Substitutions in a minibinder against a bacterial MaoC family dehydratase

The target is a bacterial MaoC family dehydratase, with this sequence: MIDRKFIGVKSPPFDAEVEKGRLRFFAKAIGETNPIYSNESAAQAAGYRSIVMPPTFLFCLEMDQPDPYRWFREMGVPLPRTLHGGQAFKYHQVGCAGDVMTFNSEIIDIYDKKDGALEFIVQDVVITNQQAEAVADFRRTIVIRND

The starting binder has 85 residues: SEIDEILKKMKPFAKLLFKLLVKSDSEDDEYNIYGRLIAILMSRILFEENPDYTEYEIEIPEEFQRKLKKIAIKIYKEAKEKKKK

Structure prediction before any mutation:
């Protein structure tokens, strides 16, 4: 059973730059053909600072932190038994190549069902840019199967 | 098979993750690869359904998650063997 003392625990902030090469590769992988997501001249002609970051790129960028599963280890969560239980997000403004995103995460709830056969961790992630402006909020549920 | 179609669509990312893992002295593991594949899959679902999204919820079927974990483990093991050579 995961210790409830971890409710309210925050990770150290993590910064990552939105890189053009990463964006171009991501656009191909998701099948996005609008040139604002891969071509800087096209994005600038459309009125953006540079290549537009699709909001979901932030999910990949989050994994660039040095130890993305650190608190799972600290809580004793066995990664092989984990599942992504769902993710809600709000996107507040457009990000572009060259922006620096800061990720701040917090465990907001831990609970179980079926007498501990299923355990749940709810995380909030707040993402801000280099001007400390809100870019996105994630709420993620991780499911641990102990059965 | 459906697994083969998923692998085909993920192949460019699998190659990138393999390259990064081979070049890195980091303690990255198969779950770092898995986490990135999950992010790409969520993105494909959203872009296929609604390209002008601002507030959404995403859930990935458990079967696909298990298949992605197997892919991630395979990539990780192949990378570790290549570094030993």
């Amino acid at each position: 059973m995961i210790d409830r003392k971890f409710i309210g625990v925050k990770s150290p902030p993590f910064d990552a730059e939105v890189e053009k090469g990463r964006l171009r590769f991501f656009a191909k992988a998701i099948g996005e053909t609008n040139p604002i997501y891969s071509n800087e001249s096209a994005a600038q002609a459309a009125g953006y600072r540079s290549i537009v970051m699709p909001p979901t790129f932030l999910f990949c960028l989050e994994m660039d932190q040095p130890d993305p599963y650190r608190w799972f280890r600290e809580m004793g969560v066995p990664l092989p038994r984990t599942l992504h239980g769902g993710q809600a997000f709000k996107y507040h403004q457009v990000g572009c190549a060259g922006d620096v995103m800061t990720f701040n995460s917090e465990i907001i709830d831990i609970y179980d069902k079926k007498d501990g056969a299923l355990e749940f961790i709810v995380q909030d992630v707040v993402i801000t840019n280099q001007q400390a402006e809100a870019v996105a909020d994630f709420r993620r549920t991780i499911v641990i199967r102990n059965d | 098979s459906e697994i083969d179609e998923i692998l085909k669509k993920m192949k460019p990312f699998a190659k990138l993750l393999f390259k990064l893992l081979v070049k890195s002295d980091s303690e990255d593991d198969e779950y770092n690869i898995y986490g990135r594949l999950i992010a790409i899959l969520m993105s494909r679902i959203l872009f296929e359904e609604n390209p002008d999204y601002t507030e959404y919820e995403i859930e990935i079927p458990e079967e696909f998650q298990r298949k992605l974990k197997k892919i991630a483990i395979k990539i990780y093991k192949e990378a570790k063997e290549k570094k030993k050579k």

Nothing here was measured, and every structure and outcome is a computed prediction.

Is changing binder Arg36 to His and Tyr56 to Val tolerated without loss of affinity? Yes, predicted affinity even improves, and this variant becomes the parent sequence. In the second helix, His36 gives up a salt bridge to target Asp64 but packs against target Cys60 as well as Met63. It also removes a positive charge near target Arg22, which may help. Val56 keeps the strand's backbone hydrogen bond and packing with target Phe89.

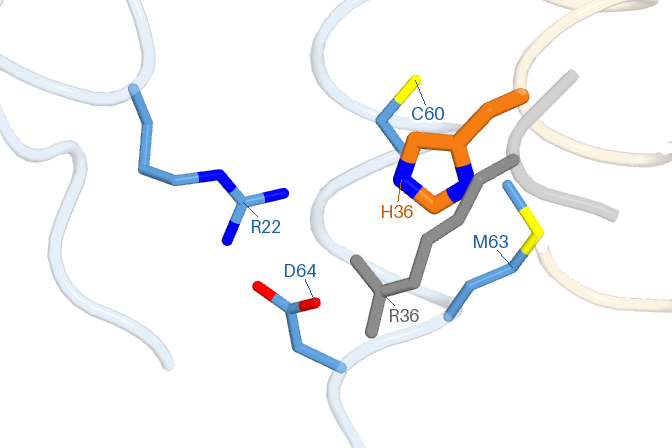
Arg36 to His near target Arg22, Cys60, Met63 and Asp64, with the old side chain gray, the new one orange and the target's residues blue. Here and below, any dashes link polar atoms that lie close in one sampled model; a bond that most other predictions lack is treated as absent in the text.

How do Ile38 to Met and Phe47 to Tyr alter the interaction? The modelled interaction is diminished. Phe47 lies against target Ile30, Glu32, Tyr37, Pro54 and Pro55, whereas Tyr47 keeps only Glu32, to which it hydrogen bonds. Met38 retains target His84 but loses Phe59. Lost nonpolar packing at either position could be responsible.

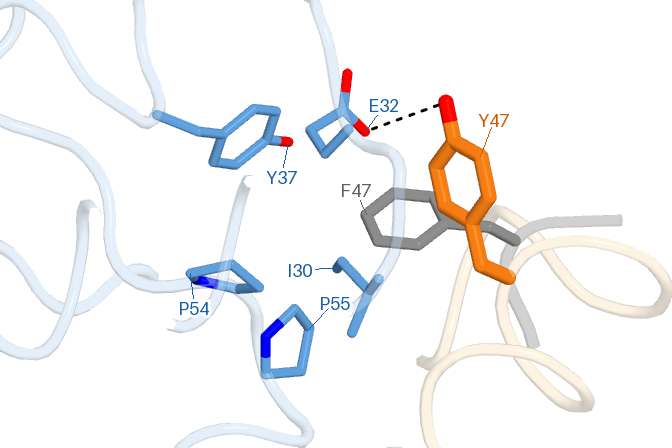
Phe47 to Tyr with target Ile30, Glu32, Tyr37, Pro54 and Pro55.

Is the variant with Thr54 to Lys, Glu55 to Arg and Glu59 to Trp worth pursuing? No, it is predicted to bind worse. Along the binder's strand and flanking loops, Lys54 preserves the backbone bond to target Tyr91 and Trp59 gains contact with target Gly85. Arg55, however, brings a positive charge beside target Lys90, a plausible source of repulsion.

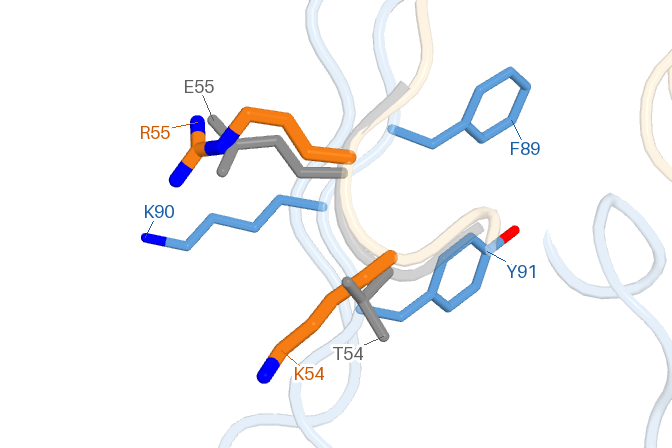
Thr54 to Lys and Glu55 to Arg beside target Phe89, Lys90 and Tyr91.

What would Met42 to Leu be expected to do to binding strength? Probably weaken it. Met42 reaches from the second helix to target Phe59 and Phe89, while Leu42 only grazes target Thr56. The shorter, branched side chain seems unable to reach the two rings.

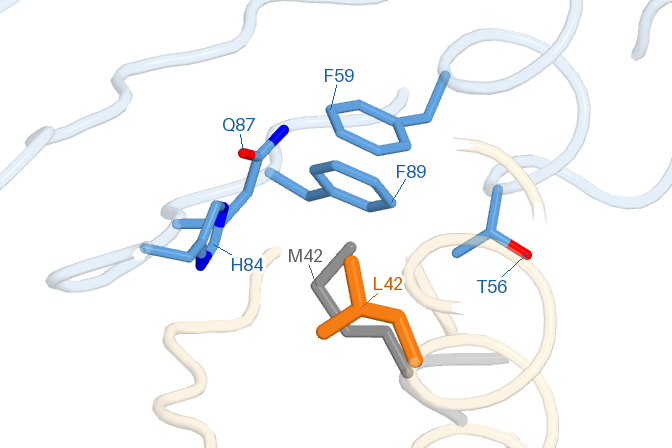
Met42 to Leu amid target Thr56, Phe59, His84, Gln87 and Phe89.

Would the Gly35 to Asn variant bind better or worse than the parent sequence? Better, by prediction, and it is carried forward. Gly35, in the second helix, hardly meets the target. Asn35 packs against target Phe59 and Met63 and hydrogen bonds to target Tyr69 and His84. This lone substitution appears to fill a gap while finding partners for its polar amide.

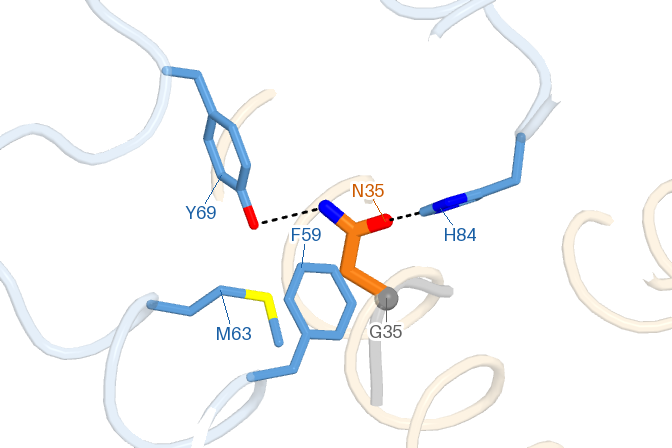
Gly35 to Asn among target Phe59, Met63, Tyr69 and His84.

Does the variant with Tyr31 to His, His36 to Tyr, Ile38 to Glu and Ile40 to Ser lose affinity? Yes, predicted affinity falls sharply, and the model cannot place the binder reliably. All four positions had packed against the target, Tyr31 on its Tyr69 and Leu79, His36 on Cys60 and Met63, Ile38 on His84, and Ile40 on Phe26, Ala29 and Ile30. Making this helix face more polar may be the problem, but no single cause can be isolated.

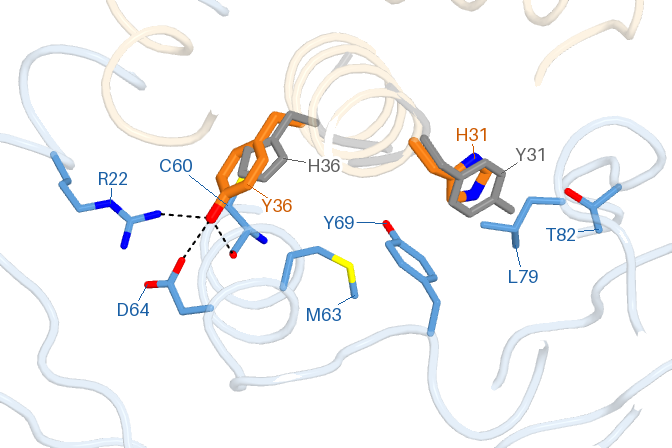
Tyr31 to His and His36 to Tyr, with target Cys60, Met63, Tyr69, Leu79 and Thr82.

Is Met42 to Glu tolerated without loss of affinity? Yes, computed affinity is about unchanged, and the parent sequence stays. Glu42 loses packing on target Thr56 and Phe59, but still reaches Phe89 and hydrogen bonds to target His84 and Gln87. Those bonds may offset the loss, which the entirely nonpolar side chain of Leu could not do.

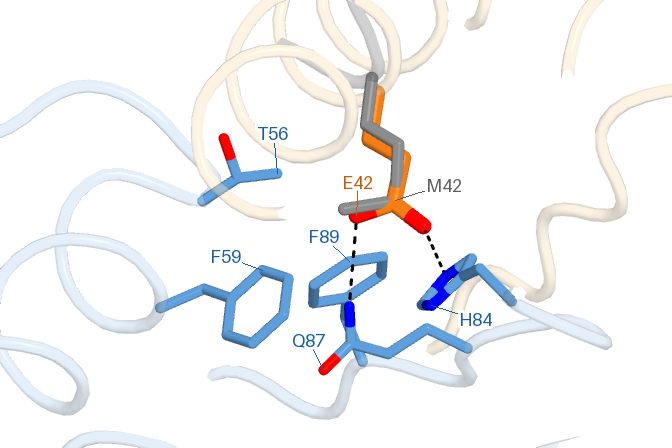
Met42 to Glu with target Thr56, Phe59, His84, Gln87 and Phe89.

How do Leu46 to Gln and Glu62 to Gln alter the interaction? They diminish it in the model. Gln46 trades packing on target Pro55 for a hydrogen bond to target Tyr91. In the third helix, Gln62 still touches target Leu83 but, being neutral, forfeits the salt bridge to Arg145. Either loss could matter.

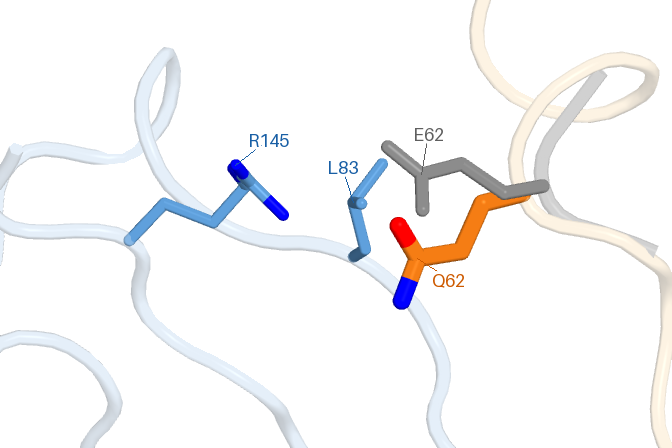
Glu62 to Gln beside target Leu83 and Arg145.

Is the variant with Leu17 to Ile, Ile40 to Thr, Glu55 to Asp and Arg66 to Gly worth pursuing? No, it is predicted to bind far worse, with no dependable bound arrangement. In the parent sequence, Leu17 touches target Phe25, Glu55 touches target Lys90, and Arg66 sits near target Arg145. Thr40 puts a smaller, polar group where Ile met target Phe26, Ala29 and Ile30, and Gly66 could loosen the third helix. Both explanations are tentative.

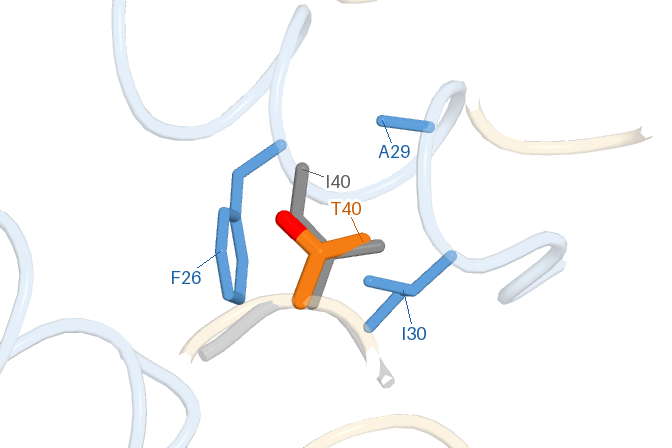
Ile40 to Thr with target Phe26, Ala29 and Ile30.

What would Ser43 to Met and Thr54 to Leu be expected to do to binding? Probably weaken it greatly. Ser43 nestles against target Phe26, Ile30 and Thr56 and hydrogen bonds to the backbone of Pro55. Met43 touches more residues but loses that bond, and binder Phe47 loses target Tyr37, Pro54 and Pro55, which suggests crowding. Leu54 keeps the backbone bond to target Tyr91.

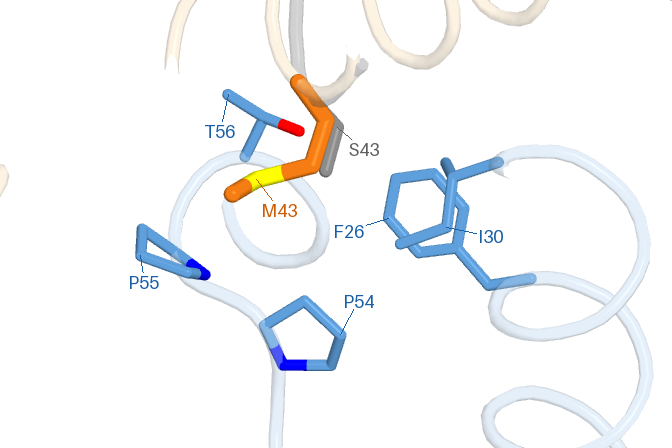
Ser43 to Met among target Phe26, Ile30, Pro54, Pro55 and Thr56.

Would the variant with Val56 to Trp, Ile58 to Leu and Glu62 to Asp bind better or worse than the parent sequence? Far worse, the model predicts. The strand's backbone bonds survive, as does the salt bridge from position 62 to target Arg145. Trp56 adds contact with target Gln87, but Leu58 and binder Met42 both lose target Phe89. Disturbed packing around that ring is a possible cause.

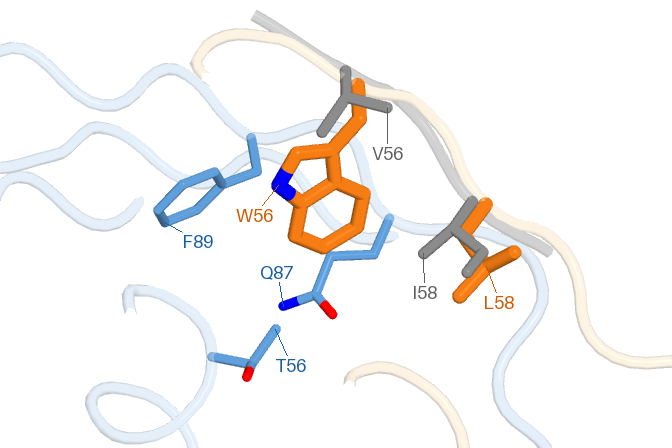
Val56 to Trp and Ile58 to Leu near target Thr56, Gln87 and Phe89.

Does the variant with Asp28 to Glu, Ile38 to Tyr and Ile40 to Leu lose affinity? No, it gains predicted affinity and becomes the parent sequence. The longer Glu28 keeps a salt bridge to target Arg73 and reaches Leu79, though it remains near the negative target Asp67. Tyr38 adds target Phe59 and Gln87 to its His84 contact, while Leu40 covers the same patch as Ile. Broader packing may explain the gain.

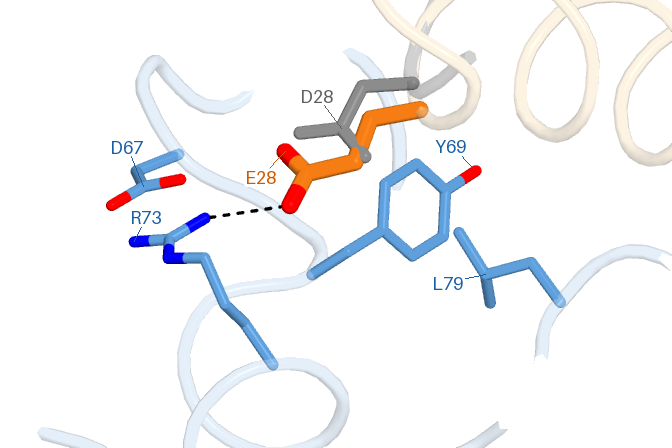
Asp28 to Glu with target Asp67, Tyr69, Arg73 and Leu79.

Are Asn32 to Met and Thr54 to Lys tolerated without loss of affinity? No, predicted affinity drops. Met32, in the second helix, gives up a hydrogen bond to target Tyr69 while packing against it and Pro68. Lys54 retains the backbone bond to target Tyr91. Binder His36 also loses a bond to target Asp64, but the contacts do not reveal which substitution costs more.

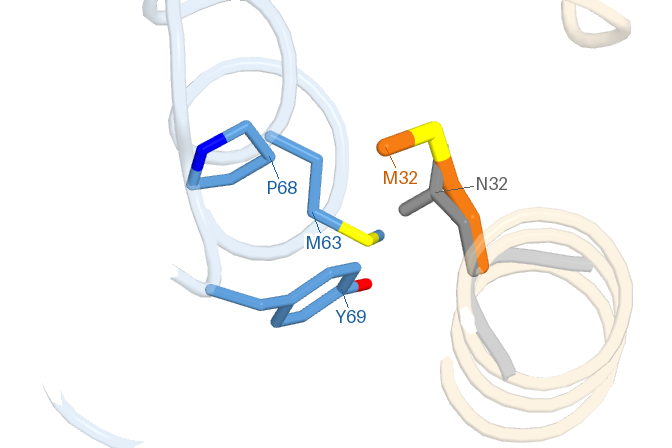
Asn32 to Met near target Met63, Pro68 and Tyr69.

How do Gln65 to His and Lys69 to Glu alter the interaction? The computed interaction is greatly diminished. In the third helix, His65 keeps the contacts that Gln made with target Leu83 and His84. Lys69 hydrogen bonds to the backbone of target Leu79, Pro80 and Thr82, and Glu69 loses these bonds. A carboxylate cannot donate to backbone carbonyls, making this substitution the likelier cause.

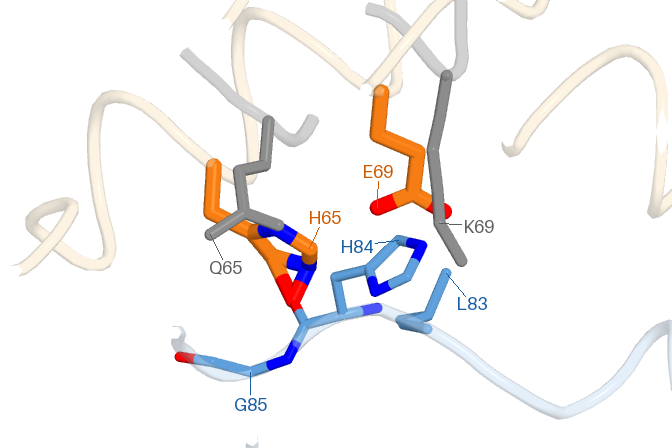
Lys69 to Glu and Gln65 to His near target Leu83, His84 and Gly85, with the old binder laid onto the new pose.

Is the variant with Tyr31 to Phe, Asn32 to Met, Ile33 to Ala and Gln65 to Asn worth pursuing? Yes, it is predicted to bind better, and all four substitutions are kept. Phe31 stays against target Tyr69, Leu79 and Thr82, and Met32 now reaches target Met63 as well as Pro68 and Tyr69. Asn65 preserves the bond to the backbone of target His84, while position 33 has no stable contact. Met32 also appeared in a variant that fared worse, so its value may depend on the accompanying substitutions.

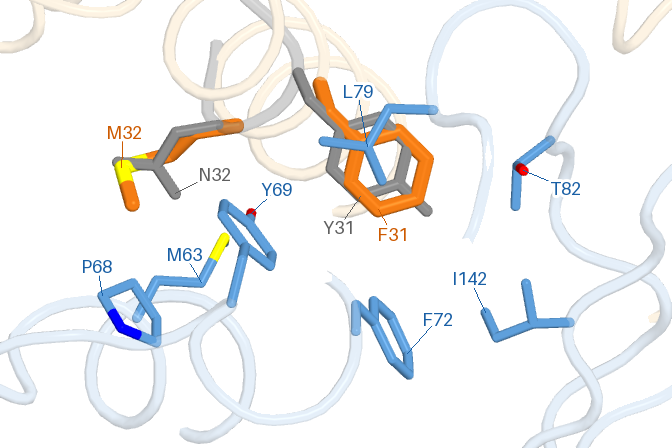
Tyr31 to Phe and Asn32 to Met near target Met63, Pro68, Tyr69, Phe72, Leu79 and Thr82.

What would Met42 to Glu and Ile58 to Leu be expected to do to binding? Probably weaken it greatly. Glu42 gains a hydrogen bond to target Gln87 and contact with Phe89, where Met now only brushes target Thr56. Leu58 keeps its backbone bond but again loses target Phe89. Since Glu42 alone was neutral in an earlier parent sequence, suspicion falls on Leu58.

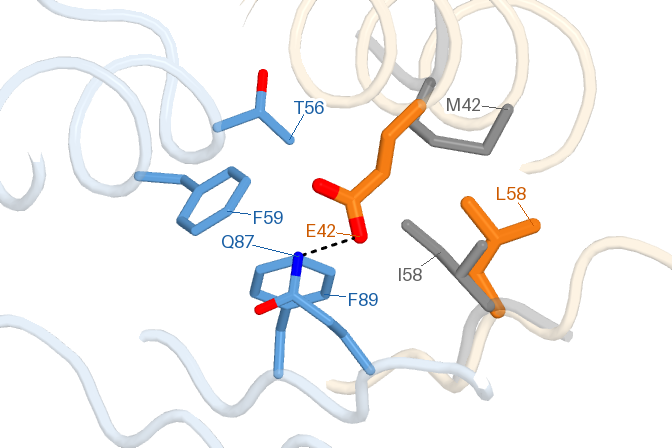
Ile58 to Leu and Met42 to Glu with target Thr56, Phe59, Gln87 and Phe89.

Would the variant with Ile6 to Tyr and Phe47 to Leu bind better or worse than the parent sequence? Better in the model, so it is carried forward. Position 6, in the first helix, makes no lasting contact either way. Leu47 keeps target Tyr37 and Pro55 and exchanges Ile30 and Pro54 for Glu32, while binder Arg44 gains a salt bridge to that glutamate. The smaller side chain may make room for this pairing.

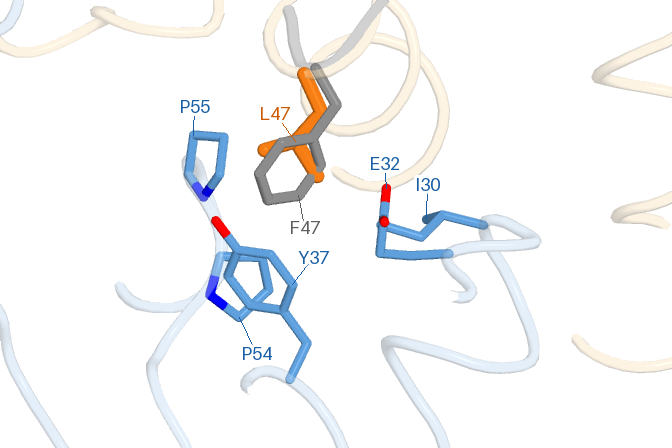
Phe47 to Leu with target Ile30, Glu32, Tyr37, Pro54 and Pro55.

Does the variant with Leu21 to Arg and Glu49 to Asn lose affinity? Yes, by prediction. Neither original residue holds a steady contact, nor does Asn49. Arg21 forms a salt bridge to target Asp64 but presses against the positive target Arg22, and binder Met32 loses target Met63 and Pro68. Repulsion and lost packing may outweigh the new bridge.

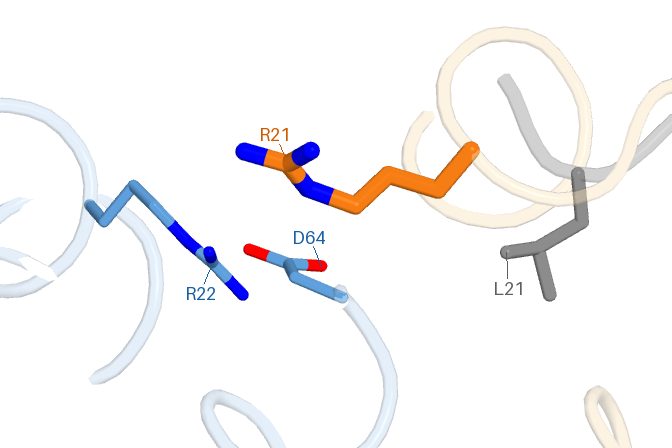
Leu21 to Arg beside target Arg22 and Asp64.

The best design overall is the variant that introduced Tyr6 and Leu47. It has a confidently modelled interface and is predicted to bind far better than the starting binder: SEIDEYLKKMKPFAKLLFKLLVKSDSEEDEFMAYNHLYALLMSRILLEENPDYTEVEIEIPEEFNRKLKKIAIKIYKEAKEKKKK

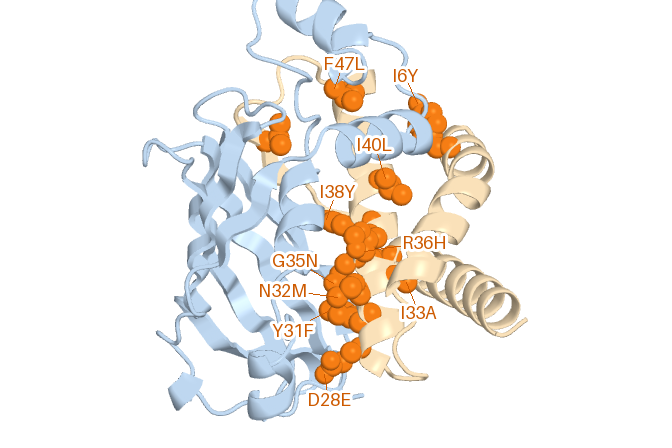
The whole final complex, with the target pale blue, the binder pale orange and side chains that differ from the start as orange spheres.

What does this target want from a binder? The predictions favor a second helix with nonpolar side chains at 31, 40, 46 and 47, covering the target's patches around Tyr69 and Leu79, Phe26 and Ile30, and Pro55. Among them belong Asn35, bonding to target Tyr69 and His84, and a small hydrogen bond donor at 43. His36 and Tyr38 add packing, though each arrived with other substitutions. The binder's strand pairs its backbone with target Gln87, Phe89 and Tyr91, with Val56 and Ile58 against the Phe89 ring. Binder Lys69 serves the backbone carbonyls around target Pro80, and binder Glu28, Arg44 and Glu62 meet opposite charges on target Arg73, Glu32 and Arg145.

The predictions disfavor Leu at binder position 42 and, less certainly because they came in combinations, Leu at 58, small polar residues at 40, bulk at 43, Tyr at 47, an acid at 69, and positive charges beside target Arg22 or Lys90.